Reading a nanobody interface on a Spirulina DNA-binding protein, one variant at a time

The target is a DNA-binding protein from Spirulina, possibly one domain of it.

Target sequence: MWGLTGCGAIADRFTTGGQISHIEAQQAGQSIRLEGQVTQQAAFLEGGAYEVEDSSGRIWVLTTGELPAVGDRLTIQGEIVYEDIGIEGMGEVYIRELERQSR

Starting binder, a nanobody numbered sequentially along the chain: QVQLVESGGGLVQAGGSLRLSCAASGFTISGFIMAWYRQAPGKEREWVAAINSDGSKTKYADSVKGRFTISRDNAKNTVYLQMNSLKPEDTAVYYCYVKIGREYWGQGTQVTVSA

The two are predicted to dock like this:
């Protein structure tokens, strides 16, 4: 698709913007590649979450690893997850991080 | 670390009102659903109210609908529960809640409603 660098043999180049706002709960289980900048983070006992923003919106990414710094620009490969709190209509879409690269 | 700290509980007569606050730290609430639960002595913890990330959708347990209002102030990183027309049956420890991969709970604030 894209990607011209040698890491993982991925050579991606794509126009910035527009991806985050199109992520929907019905896509849960699908893989996705996002590019954006870290705007906030929240540490857990193990791993944490960070928010990524592109030109269309923001989404939280959960990681089991170290958190990126606020301001980092990243390319993220992950899985779309829908998780509810057990109350109908009260769920969140987030990304489970599989891999990321700094830019 | 994610922390939730409730306040505003106390003793109030039936028919009265209280406003609970939940101050969050270690994250910004702006991206997450927030909720209130309560637990009366000898009972299971039960859901009371929930509010989505931007506040555009709220939901309530039937037992509190029309009497309680959940709200959020993302700039203050705080969630509120306005409790009106309180009844003795509302007596419980009230907990603030968020789920970010895993569940996080506050330590709770006691609400006691006397007849």

Every structure here is a computed model, and every effect on binding is an estimate drawn from such models; none has been tested in the laboratory.

Q: The starting design is the first reference. Its Tyr97, in CDR3, lies against the target's Ile85, while Thr58, in CDR2, only grazes the target's Met90. Does T58I+Y97L confer improved recognition of the target?

A: No; predicted recognition is about unchanged, so the reference stays. Leu97 still covers Ile85, Ile58 finds no lasting contact, and the binder's Tyr37 gains a hydrogen bond to the backbone of Ile85. Leucine is hydrophobic too, which probably explains why so little changes.

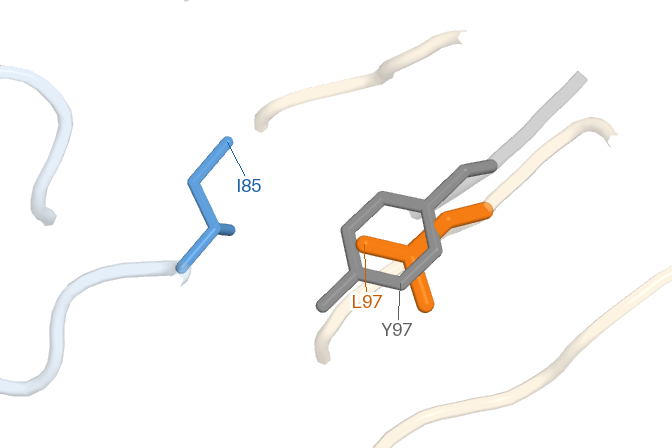
Close-up of Y97L, with the old side chain in gray, the new one in orange and the target's Ile85 in blue. These views use one predicted model apiece and draw its polar contacts as dashes; the text goes by what most predictions agree on, which may be fewer bonds.

Q: Asn52 in CDR2 brushes the target's Met90, and Gly101 in CDR3 lies near the target's Leu62 and Glu83 without much contact. Were the binder to carry N52R+G101D, how would it fare against the target relative to the reference?

A: Likely better than the reference, by the model's estimate, and the variant becomes the new reference. Arg52 covers Met90, hydrogen-bonds to the backbone of Gly91 and forms a salt bridge with the target's Glu92. Asp101 now rests on the target's Phe44. The opposite charges of Arg52 and Glu92 plausibly help, but the two mutations arrive together, so neither can claim the gain.

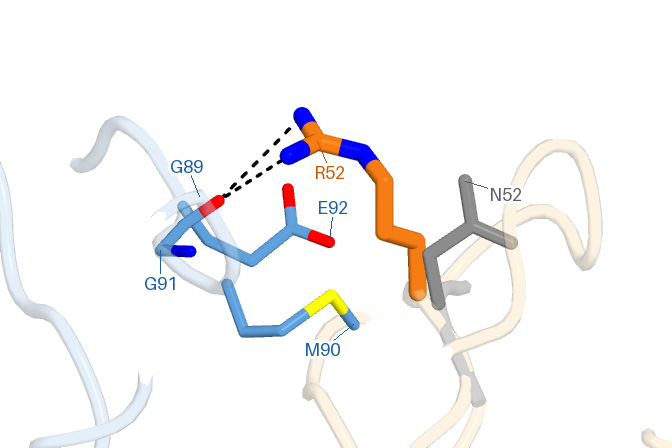
Close-up of N52R with the target's Gly89, Met90, Gly91 and Glu92.

Q: Gly31 in CDR1 has only slight contact with the target's Trp60, Glu92 and Tyr94. Ile100 in CDR3 sits on the target's Phe44. Would G31E+I100T strengthen how the binder grips the target?

A: No, it is predicted to weaken the grip, and the reference stays. Thr100 keeps touching Phe44. Glu31 reaches Trp60, but it also lies close to the target's Glu51, and two negative charges side by side are a likely cost. The binder's Lys99 pairs with the target's Glu83 here, which does not rescue the variant.

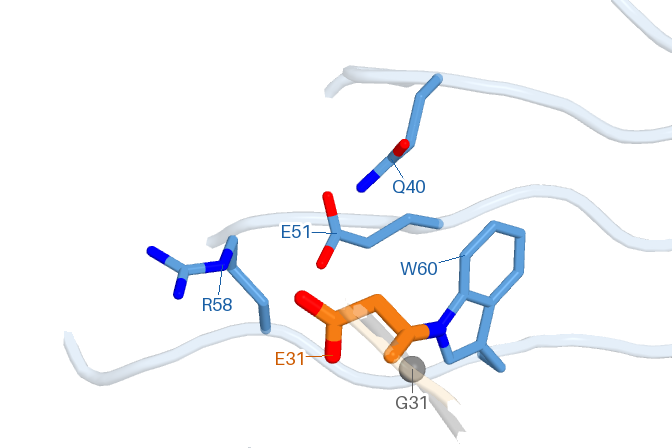
Close-up of G31E with the target's Gln40, Glu51, Arg58 and Trp60.

Q: Lys59 in CDR2 lies over the target's Ile87 and Met90, and its side chain hydrogen-bonds to the backbone of Glu88. Pick the right word for the K59S variant's binding: stronger or weaker?

A: Neither; the two are predicted to be about equal, and the reference stays. Ser59 keeps only the contact with Met90. Elsewhere, Lys99 forms a salt bridge with the target's Glu83, which may offset what the shorter side chain gives up.

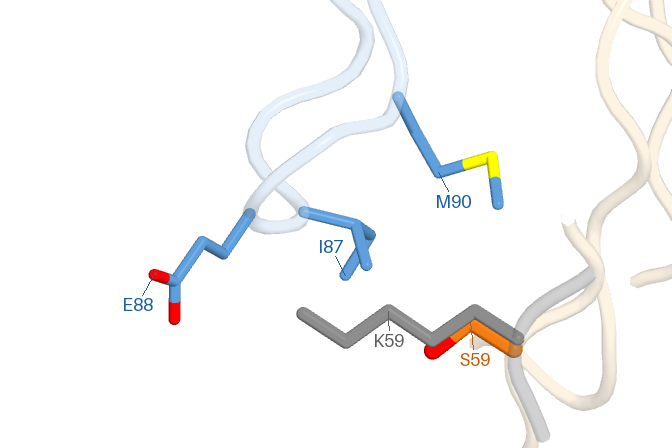
Close-up of K59S with the target's Ile87, Glu88 and Met90.

Q: Phe32 in CDR1 packs against two aromatic residues of the target, Trp60 and Tyr94. Which direction does binding move with F32W?

A: Upward, in the model's estimate, and the variant becomes the new reference. Trp32 holds both aromatic contacts and adds the target's Leu62. As this mutation is made alone, the gain belongs to it, and the larger aromatic surface is the likely reason. Lys99 also regains its salt bridge with Glu83.

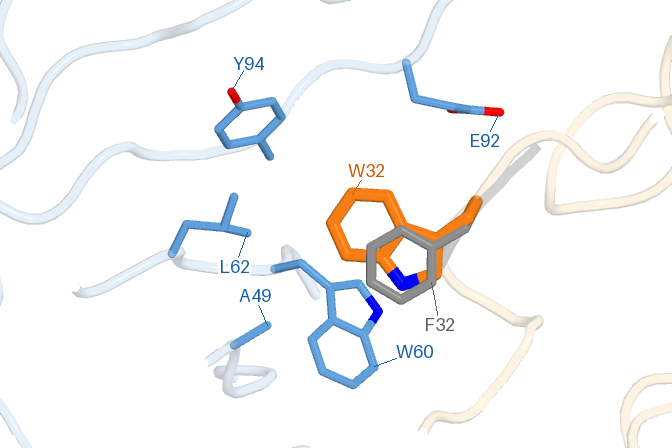
Close-up of F32W with the target's Ala49, Trp60, Leu62, Glu92 and Tyr94.

Q: In the reference, Arg52 covers the target's Met90 and pairs with its Glu92, while Asp101 rests on the target's Phe44. Does R52D+D101G confer improved recognition of the target?

A: No, predicted recognition worsens greatly, and the reference stays. Asp52 hardly meets Met90 and the salt bridge is gone; Gly101 no longer rests on Phe44. Replacing a positive charge with a negative one near Glu92 is a plausible cause, though the loss at position 101 may contribute.

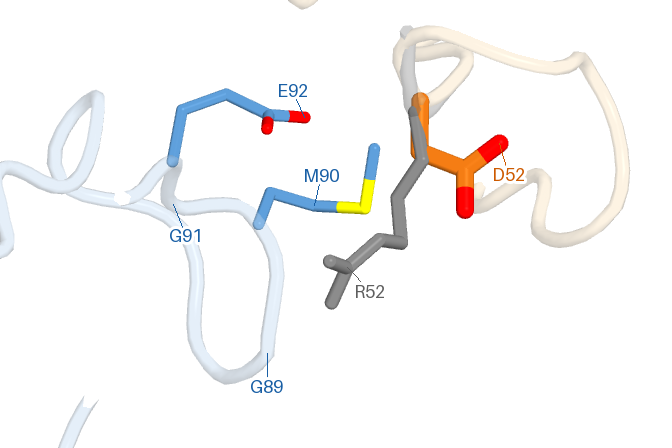
Close-up of R52D with the target's Gly89, Met90, Gly91 and Glu92.

Q: Two small CDR2 residues come next. Ala50 sits against the target's Met90, and Ser53 packs beside the target's Glu92 and hydrogen-bonds to it, partly through its own backbone. Were the binder to carry A50G+S53Y, how would it fare against the target relative to the reference?

A: Likely much worse than the reference, as modelled, so the reference stays. Gly50 scarcely meets Met90, and Tyr53 has no lasting contact. Arg52 also loses its salt bridge with Glu92. The bulk of tyrosine may disturb this stretch, but the pair cannot be separated.

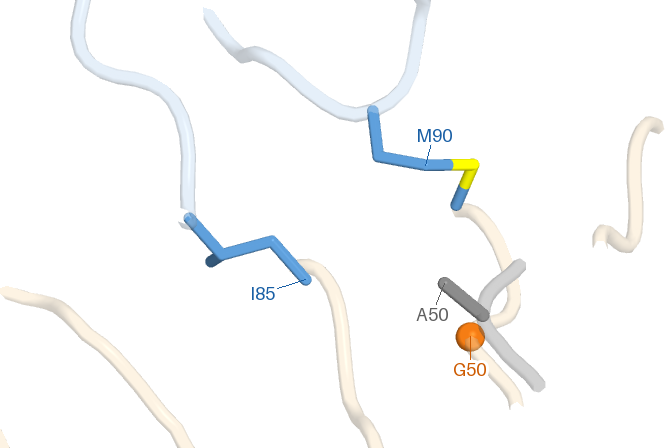
Close-up of A50G with the target's Ile85 and Met90.

Q: Phe27 in CDR1 barely reaches the target's Ala42. Lys59 sits on the target's Met90 and bonds to the backbone of Glu88. Would F27L+K59Q strengthen how the binder grips the target?

A: No, the grip is predicted to weaken, and the reference stays. Yet Gln59 keeps both of the lysine's contacts, and Leu27 gains the target's Phe44, while Asp101 loses it. These contacts do not clearly explain the decline.

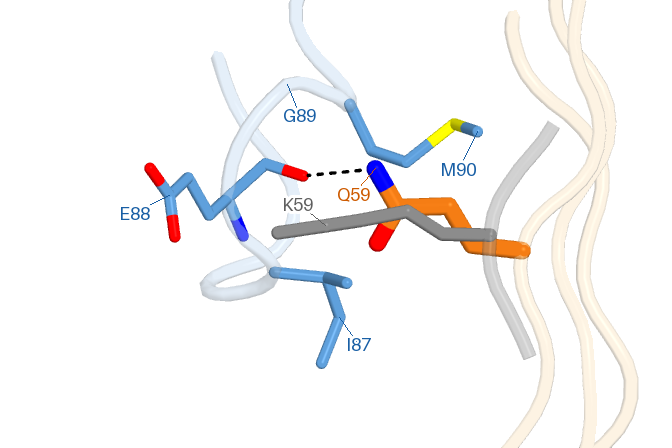
Close-up of K59Q with the target's Ile87, Glu88, Gly89 and Met90.

Q: Ser30 in CDR1 lightly touches the target's Gln40 and Trp60, and Lys59 is as before. Pick the right word for the S30Y+K59L variant's binding: stronger or weaker?

A: Weaker, and by a wide margin in the prediction; the reference stays. Tyr30 packs on Gln40 and hydrogen-bonds to the target's Arg58, while the binder's Thr28 loses its bond to Gln40. Leu59 keeps Met90 but cannot replace the bond to Glu88's backbone. Since K59S also gave up that bond at little cost, its loss alone is a doubtful explanation.

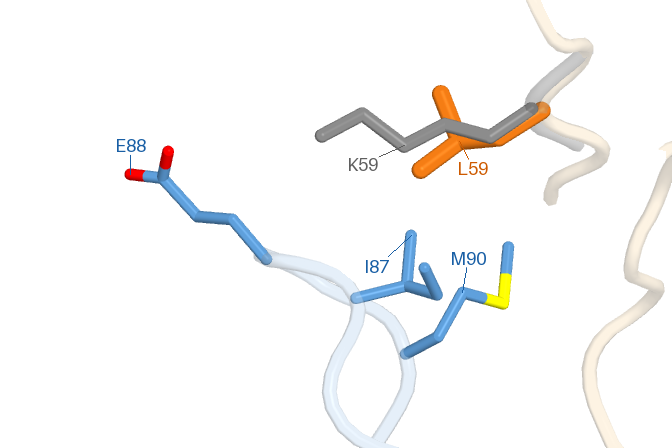
Close-up of K59L with the target's Ile87, Glu88 and Met90.

Q: Asp101 rests on the target's Phe44, and its neighbor Arg102, also in CDR3, just reaches the target's Leu45. Which direction does binding move with D101E+R102P?

A: Downward, and far, according to the model; the reference stays. Glu101 leaves Phe44 for the target's Leu62, Tyr94 and Arg96, pairing with the arginine, while Pro102 has no steady contact. The longer acid also comes close to the target's Glu83, a likely source of repulsion, though the proline may matter as well.

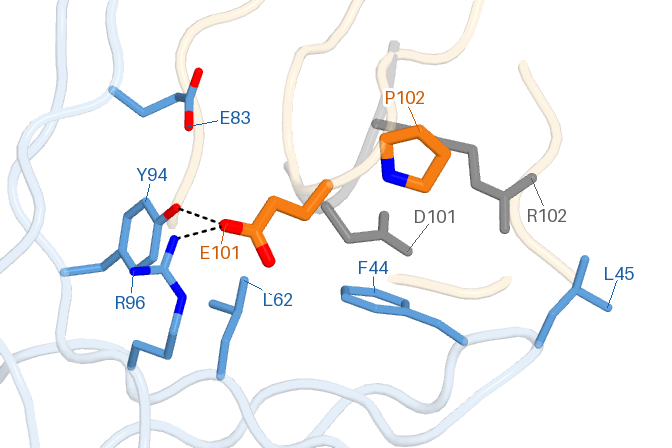
Close-up of D101E+R102P with the target's Phe44, Leu45, Leu62, Glu83, Tyr94 and Arg96.

Q: Ser30 and Gly31, adjacent in CDR1, both have only faint contact with the target's Trp60; Ser30 also grazes Gln40, and Gly31 grazes Glu92. Does S30T+G31D confer improved recognition of the target?

A: No, predicted recognition worsens, and the reference stays. Asp31 packs on Trp60 and hydrogen-bonds to it, but sits near the target's Glu51, as Glu31 did. Repulsion between like charges is again a reasonable inference. Arg52 also loses its salt bridge with Glu92.

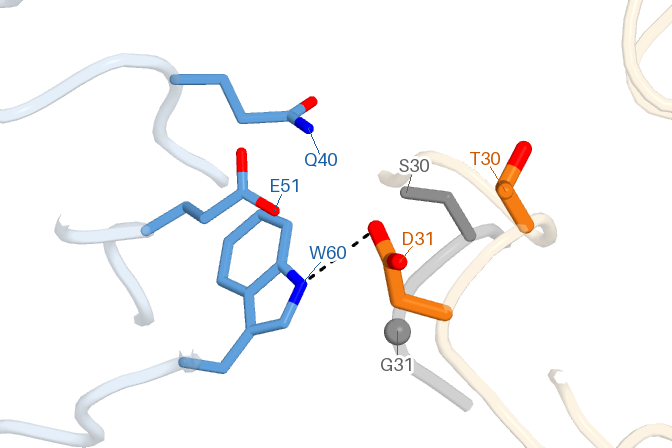
Close-up of G31D+S30T with the target's Gln40, Glu51 and Trp60.

Q: Thr28 in CDR1 hydrogen-bonds to the target's Gln40. Ile33, also in CDR1, packs among the target's Ile85, Met90, Gly91 and Glu92. Were the binder to carry T28I+I33V, how would it fare against the target relative to the reference?

A: Likely better than the reference, on the computed estimate, and the variant becomes the new reference. Ile28 trades the hydrogen bond for packing on Gln40 and Trp60, and Val33 keeps every contact of the isoleucine. Added hydrophobic contact with Trp60 may help, but the mutations are not tested apart. Lys99 loses Glu83 here, so that salt bridge is not needed for the gain.

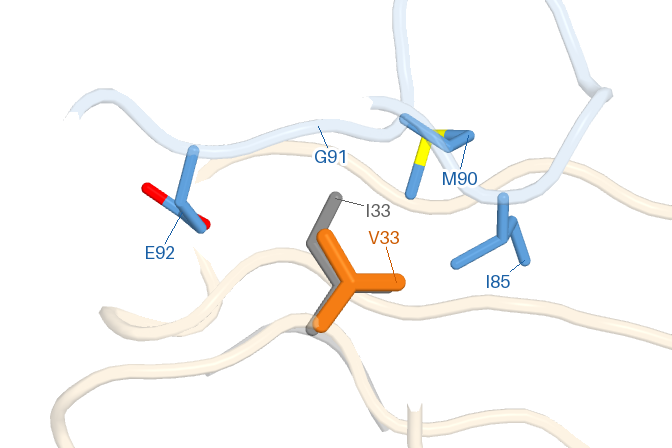
Close-up of I33V with the target's Ile85, Met90, Gly91 and Glu92.

Q: Ile51 in CDR2 barely meets the target's Met90, and Tyr97 packs on the target's Ile85. Would I51L+Y97E strengthen how the binder grips the target?

A: No, the predicted grip is far weaker, and the reference stays. Leu51 touches as little as before, while Glu97 hardly meets Ile85. A charged side chain is a poor partner for a hydrophobic one, which is the likeliest reason.

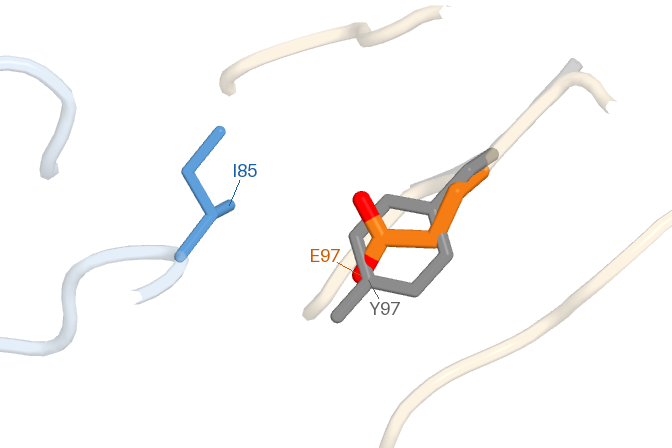
Close-up of Y97E with the target's Ile85.

Q: Ser30 has its faint contacts with the target's Gln40 and Trp60, and Arg52 holds Met90, the backbone of Gly91 and Glu92. Pick the right word for the S30L+R52N variant's binding: stronger or weaker?

A: Weaker, and again the predicted drop is large; the reference stays. Asn52 only skims Met90 and Glu92, and Leu30 bonds to Trp60 through its backbone. Losing the positive charge opposite Glu92 is a plausible cause, with S30L's share unknown.

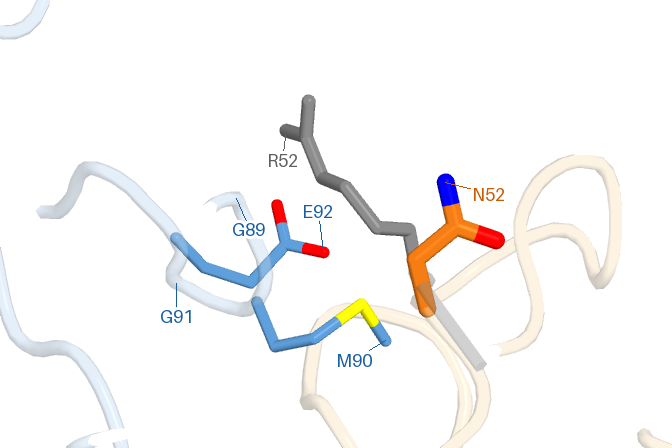
Close-up of R52N with the target's Gly89, Met90, Gly91 and Glu92.

Q: Tyr97 packs on the target's Ile85. Which direction does binding move with Y97F?

A: Nowhere; it is predicted to stay flat, and the reference stays. Phe97 packs on Ile85 just as the tyrosine did, which suggests that the hydroxyl group contributes little.

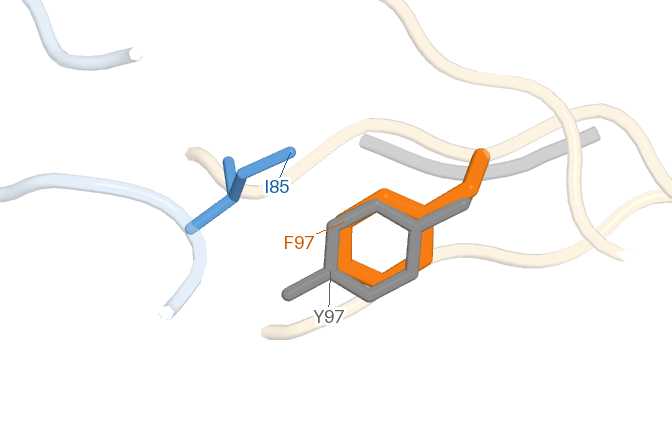
Close-up of Y97F with the target's Ile85.

Q: Trp32 packs on the target's Trp60, Leu62 and Tyr94, and Ala35, also in CDR1, barely touches the target's Ile85. Does W32V+A35I confer improved recognition of the target?

A: No, predicted recognition worsens greatly, and the reference stays. Val32 retains only Trp60. Ile35 gains the target's Ile85 and Ile87, yet Ile28 loses Trp60. The smaller, non-aromatic side chain at position 32 probably costs contact, though A35I may add to the harm.

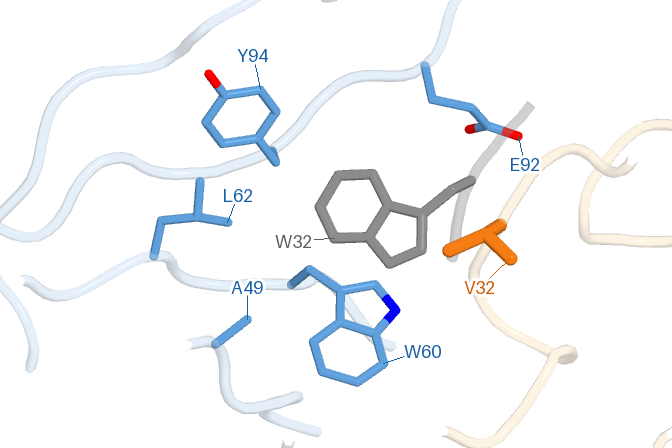
Close-up of W32V with the target's Ala49, Trp60, Leu62, Glu92 and Tyr94.

The best design is therefore the last reference, which carries T28I, F32W, I33V, N52R and G101D and is predicted to bind far better than the start.

Final binder sequence: QVQLVESGGGLVQAGGSLRLSCAASGFIISGWVMAWYRQAPGKEREWVAAIRSDGSKTKYADSVKGRFTISRDNAKNTVYLQMNSLKPEDTAVYYCYVKIDREYWGQGTQVTVSA

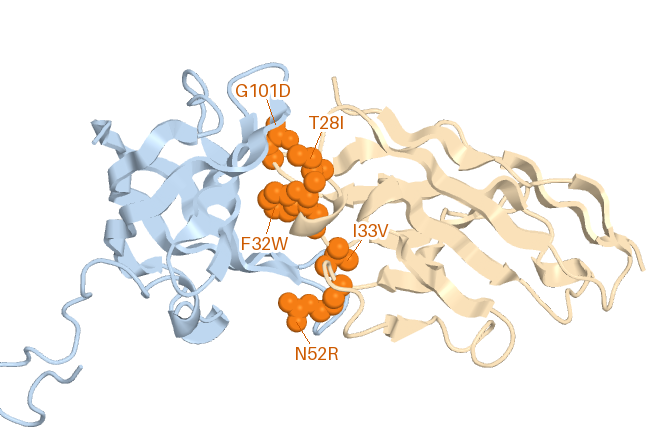
The whole final complex, with the target in pale blue, the binder in pale orange and the side chains that differ from the start as orange spheres.

What does this target want from a binder? The predictions favor a large aromatic at position 32, against the target's Trp60, Leu62 and Tyr94; tryptophan over phenylalanine is the one gain isolated here. They favor a hydrophobic side chain at 97, over Ile85, where tyrosine and phenylalanine are equivalent, leucine seems to serve and glutamate appears harmful. Arginine at 52 suits the acidic Glu92, and aspartate at 101 suits the spot by Phe44, though both were only ever changed alongside other residues. The same doubt covers isoleucine at 28 and valine at 33, which arrived together, and the small Ala50 and Ser53, which were replaced together. Position 59 is less settled: serine alone was tolerated in an earlier reference, while glutamine and leucine appeared only in weaker pairs. What to avoid, on these predictions, is an acidic residue at 31, near Glu51, or at 52, near Glu92. Nor should a design lean on the salt bridge between Lys99 and Glu83, which comes and goes in better and worse variants alike.